Q: The target is Lipocalin-like domain-containing protein, with this sequence: MKRALLILLTISTIIYASCKKNIDGPGEIYGKWRLTETLNDPGDGSGRYEKVKGPAKYLTLDKAGRFEGDAVPELQTFKVLDSIRLEVTLTTLSKPITYYYKVTATTLVLNPPCFEGCGLKFVRQ

The starting nanobody is: QLQLVESGGGLVQAGGSMRLSCAASGFTYDTPVGWHRQAPGKQRELVAKIYSEITDYDDSVKGRFTISRDNTKNTVYLQMNSLKVEDTAVYYCAAVEWVGGNYYLYWGQGTQVTVSS

Predicted structure:
């Protein structure tokens, strides 16, 4: 009985995690994300998202407000300001700046305040 | 909505210097600002950009032009040194504002820079 209950709990946990990856809807920002697309704009508003090439790169956001990973290695910390804005710190800057974001159960989009309309799209891992 | 006003253009002899100013009441530390230029018959091109403390330049002006920001005056500057006849253009200030997660680009009216040989 205890072993059968433990197996049911572990199977249920695995199934739940798999189903969560396939259902899109409102989501939280925390977790591990894989970089899939970047927005490149030559400065005239004609830019579009293009798939990244090369080895997979990741960004992790934890509940302590820390960034980790190699997708945007200069990102240090974040604070959620509201449903569309983060206050972030970078290793390369002396002051925090504002990133815009959109998050679902499966996707994260970050928009740094760059001039050419920068964007980073991620999928949840 | 940002309103950008450029000033400081005019006529200058090759090898000379000039400083352009771009003022707006809505500039902050986070506001991305760029200087563009458009020579007769050519497309407008990004020359220099600043956001926060990060600056970047087109290769044609590196080492000669410097973009800077004075937040106490809500003003972004373009210092242009060692000017060449090829730098002759209308110079435009542009700024980015994010509203409701959407990107908006605002332009000034432009200021003429003429470099004589």

A: All the structures and binding outcomes here are computed predictions, not measurements.

Q: The first trial is G100->V in the binder's CDR3, numbering each chain sequentially rather than by an antibody scheme. The glycine has no consistent contact with the target. Is the mutation harmful or helpful?

A: Neither, apparently: predicted binding is about the same. The valine only grazes target I84, probably burying too little surface to matter. The starting design remains the reference, meaning the best design so far, on which each trial builds.

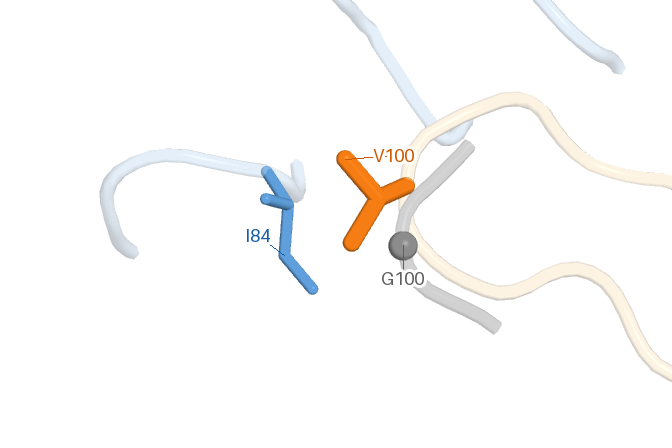
G100->V near target I84, with the old binder laid onto the new pose, the old side chain in gray, the new one in orange and the target's residues in blue. Dashes in these pictures mark polar contacts in a single prediction; only those that persist from model to model count as bonds in the text.

Q: Binder W98, also in CDR3, rests against the target's strand residues Y100 and N111. Could W98->R weaken the interaction?

A: Unlikely; predicted binding stays similar, and the reference keeps its tryptophan. The arginine's placement is uncertain, so contacts cannot explain why it is tolerated.

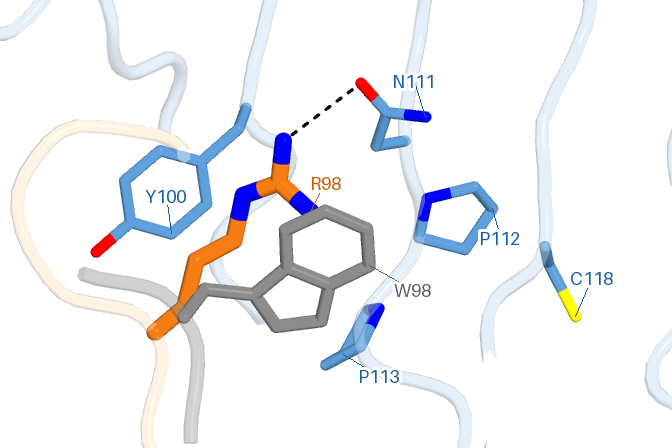
W98->R with target Y100, N111, P112, P113 and C118.

Q: Binder V96 in CDR3 sits against F115, in a target loop. Would the V96->M variant bind better or worse than the reference?

A: Neither; it is predicted to bind about the same, so valine stays. Methionine meets target C114 instead, and binder Y103 loses its hydrogen bond to the F115 backbone. The new contact may offset those losses.

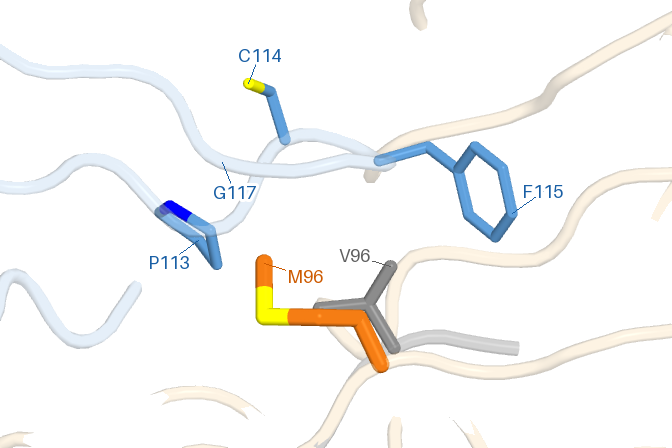
V96->M with target P113, C114, F115 and G117.

Q: In the reference, that CDR3 tyrosine both bonds to the backbone of target F115 and lies against target G117. Is the Y103->R variant a stronger or weaker binder?

A: Much stronger, by prediction, and it becomes the reference. Arginine keeps the backbone hydrogen bond and shows no new contact, so the contacts alone do not explain the gain. Its positive charge may suit a target loop that carries the acidic E116, though no salt bridge between them appears.

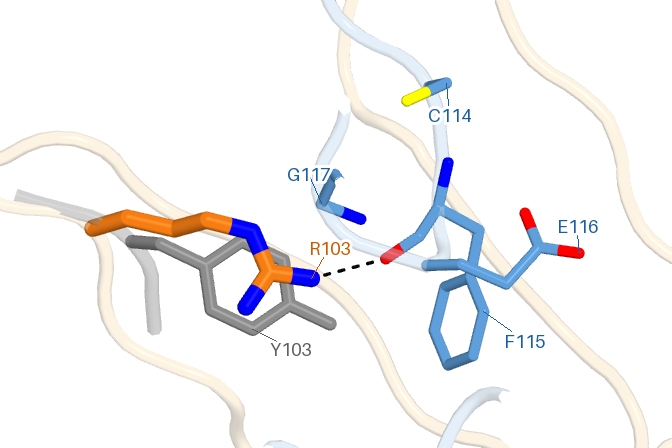
Y103->R with target C114, F115, E116 and G117.

Q: In CDR1, binder Y29 leans on target K95 and I97. Is Y29->F harmful or helpful?

A: Neither, going by predicted binding, so it is not carried forward. Phenylalanine keeps the contact with K95, though not with I97. This suggests that the tyrosine's hydroxyl contributes little.

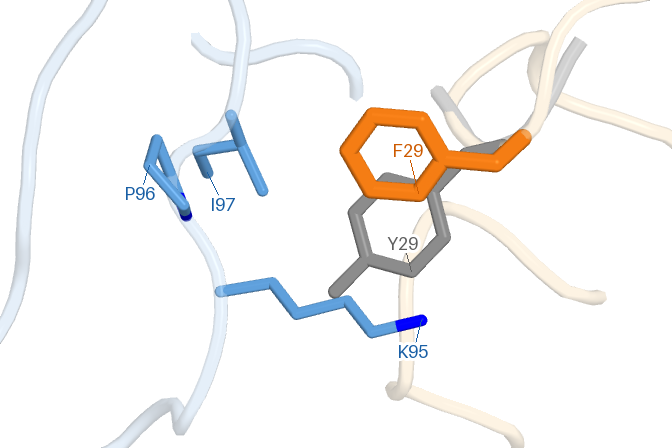
Y29->F with target K95, P96 and I97.

Q: Binder Y51 in CDR2 contacts target P113 and C114. Could Y51->V weaken the interaction?

A: Unlikely; it is predicted to strengthen it, and V51 joins R103 in the reference. Valine touches P113 but no longer C114, so added contact is not the explanation. A compact hydrophobic side chain may simply fit beside this loop more easily than a large ring.

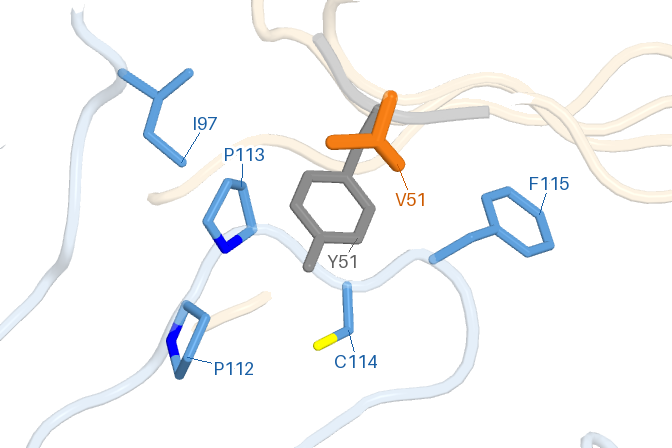
Y51->V with target I97, P112, P113, C114 and F115.

Q: Binder A94, at the base of CDR3, lies against target F115. Would the A94->F variant bind better or worse than the reference?

A: Far worse, according to the prediction, so alanine stays. No reliable pose emerges to show the new ring's contacts. A plausible reason is that alanine leaves room for target F115, while phenylalanine competes for that space.

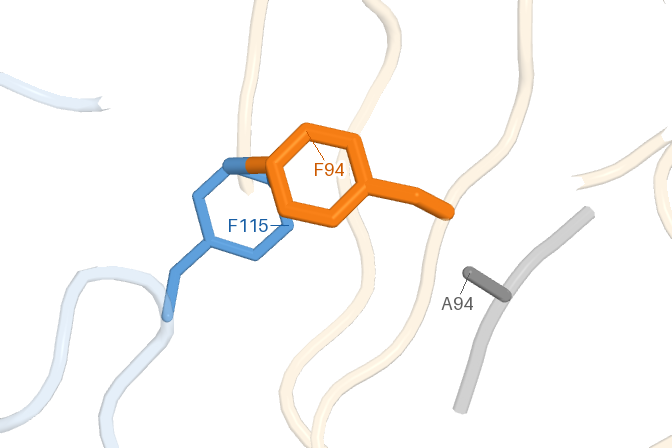
A94->F with target F115.

Q: Binder S52 in CDR2 only brushes target L93 and I97. Is the S52->A variant a stronger or weaker binder?

A: Stronger in the prediction, and A52 is carried forward with V51 and R103. Alanine settles against target L93, although binder D30 loses a hydrogen bond to target T98. Removing a polar hydroxyl probably suits this hydrophobic patch well enough to outweigh that loss.

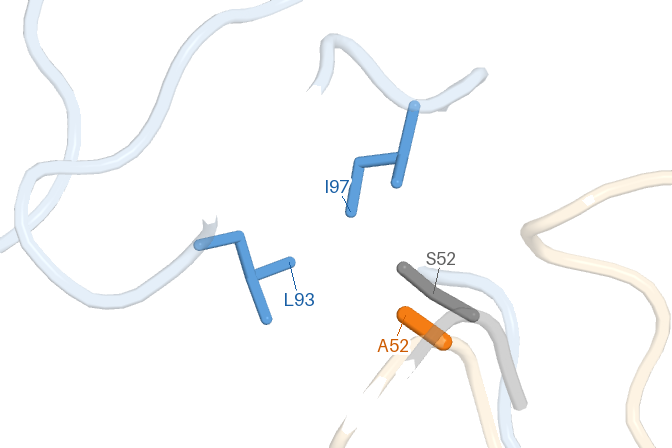
S52->A with target L93 and I97.

Q: Binder P32 in CDR1 nestles against target P113, C114 and F115. Is P32->F harmful or helpful?

A: Very harmful to predicted binding, and proline is retained. The phenylalanine cannot be placed with confidence, so any reason is tentative. Proline is compact and restricts the backbone, and a bulky replacement could both crowd the target loop and change the shape of CDR1.

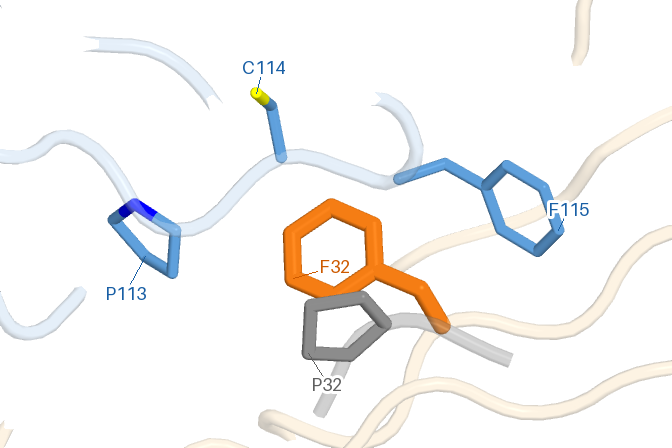
P32->F with target P113, C114 and F115.

Q: Back in CDR3, binder V96 still rests on target F115. Could V96->L weaken the interaction?

A: Yes, it is expected to weaken it greatly, so valine stays. Leucine makes only glancing contact with target C114 and F115. Since methionine is tolerated in the starting design, length alone seems an unlikely cause. Leucine branches farther from the backbone than valine and is less adaptable than methionine, which may spoil the fit.

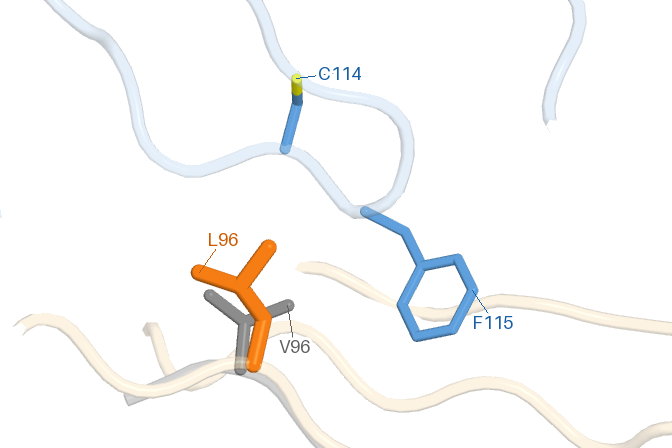
V96->L with target C114 and F115.

Q: Y29->N replaces the binder's CDR1 ring that lies along target K95 and I97. Would this variant bind better or worse than the reference?

A: Worse, as modelled, and it is not kept. Asparagine just skims target K95 and P96. Binder D30 gains packing and a hydrogen bond with target T98, but binder A52 loses its hold on target L93. Given that phenylalanine is tolerated here, the position seems to favor a broad ring against the hydrocarbon part of the lysine.

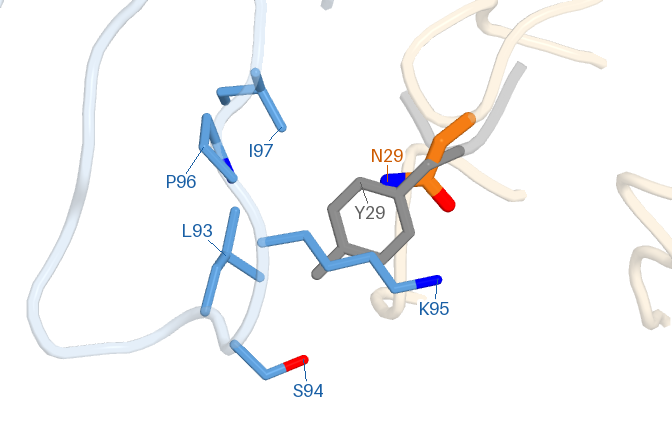
Y29->N with the target stretch from L93 to I97.

Q: W98->R comes up again, now on the reference carrying V51, A52 and R103. The CDR3 tryptophan still contacts target Y100 and N111. Is this variant a stronger or weaker binder?

A: Neither; it is predicted to be about on par, and the reference is unchanged. This time arginine has a clear placement, against both Y100 and N111. Its long chain and flat guanidinium group may stand in for the tryptophan's surface.

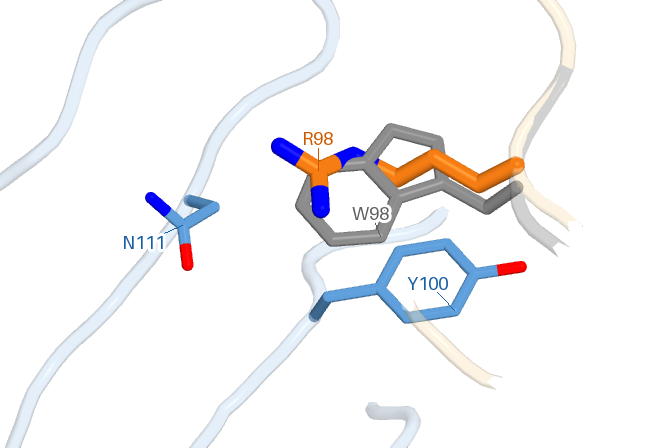
W98->R with target Y100 and N111.

Q: W98->Y puts a smaller ring at that same binder position, next to target Y100 and N111. Is it harmful or helpful?

A: Neither, apparently: computed binding is similar, so tryptophan remains. Tyrosine keeps the contact with target Y100 but not N111. That suggests the N111 contact is dispensable and several flat side chains can serve here.

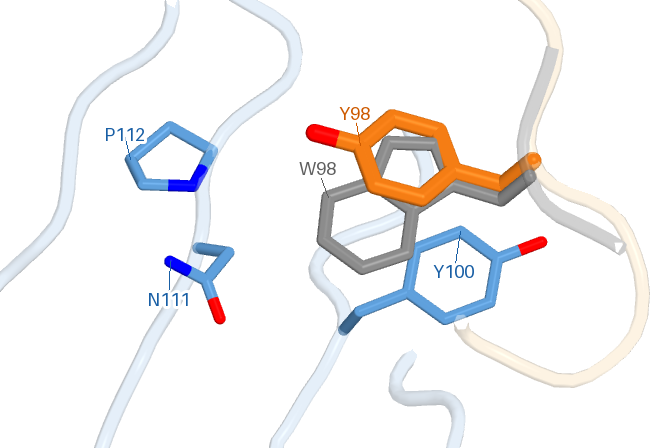
W98->Y with target Y100, N111 and P112.

Q: Binder V33 in CDR1 makes only light contact with target F115. Could V33->Y weaken the interaction?

A: Yes, the prediction is that it weakens it sharply, and valine is kept. Tyrosine touches F115 just as lightly, so the contacts do not account for the drop. The larger residue may disturb the binder's own packing next to P32.

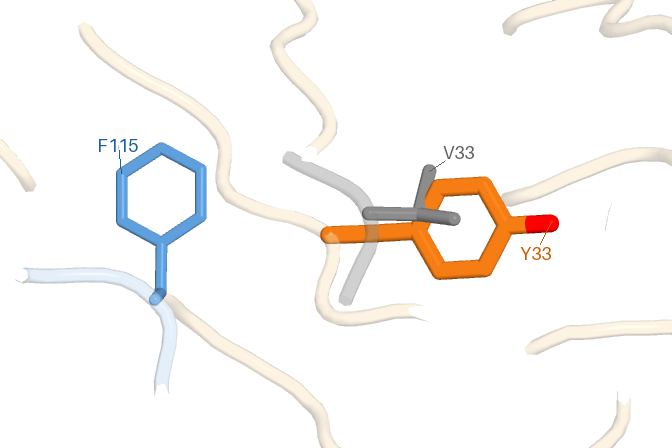
V33->Y with target F115.

Q: P32->L replaces the binder's CDR1 proline, which sits against target P113, C114 and F115. Would this variant bind better or worse than the reference?

A: Far worse in the prediction, so proline stays. Leucine reaches C114 and F115 but loses P113. Binder D30 regains its hydrogen bond to target T98, while binder D56 comes close to target E116, where the negative charges may repel. With phenylalanine also faring badly, proline's compact, rigid shape is probably what matters.

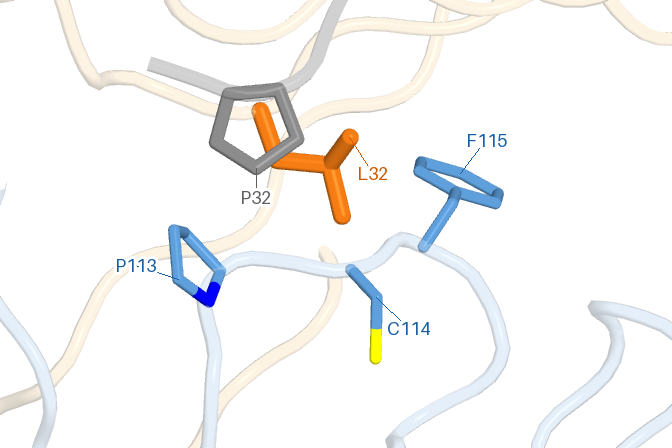
P32->L with target P113, C114 and F115.

Q: Which design is best overall?

A: The Y51->V/S52->A/Y103->R variant, which is predicted to bind far better than the start and has a confidently modelled interface. Its sequence is: QLQLVESGGGLVQAGGSMRLSCAASGFTYDTPVGWHRQAPGKQRELVAKIVAEITDYDDSVKGRFTISRDNTKNTVYLQMNSLKVEDTAVYYCAAVEWVGGNRYLYWGQGTQVTVSS

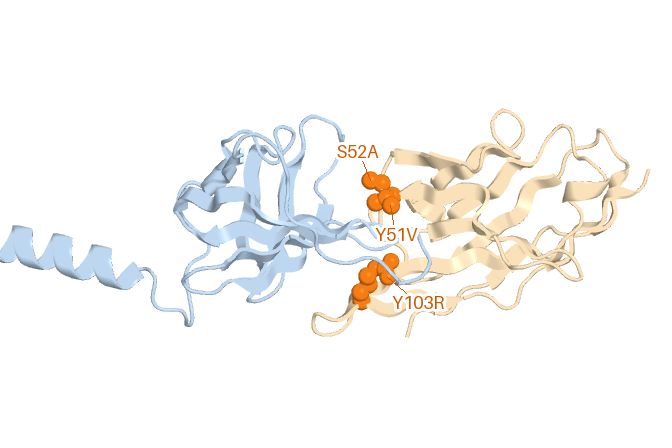
The whole final complex, with the target in pale blue, the binder in pale orange and the side chains of Y51->V/S52->A/Y103->R as orange spheres.

Q: What does this target want from a binder?

A: The predictions favor a close fit around the target loop from P113 to G117. Target F115 is central, surrounded by binder P32, H36, L46, K49, A94, V96 and L105. Binder K49 also forms a salt bridge with target E116. At binder position 103, arginine is strongly favored over tyrosine; in the final complex it bonds to the F115 backbone and rests against G117.

In CDR2, the predictions favor small nonpolar side chains: valine at 51 against target P113 and alanine at 52 against target L93. Binder I54 also contacts L93, while binder E53 and D30 hydrogen-bond to target S94 and the T98 backbone respectively, though no trial varies these residues. Binder position 29 does best with an aromatic ring, whereas 98 accepts tryptophan, tyrosine or arginine, and 100 accepts glycine or valine.

The main thing to avoid is ill-fitting bulk near target F115. In the binder, phenylalanine or leucine at 32, tyrosine at 33, phenylalanine at 94 and leucine at 96 each sharply reduce predicted binding. Flexible methionine is tolerated at 96 without a gain, so the predictions favor keeping the compact P32, V33, A94 and V96.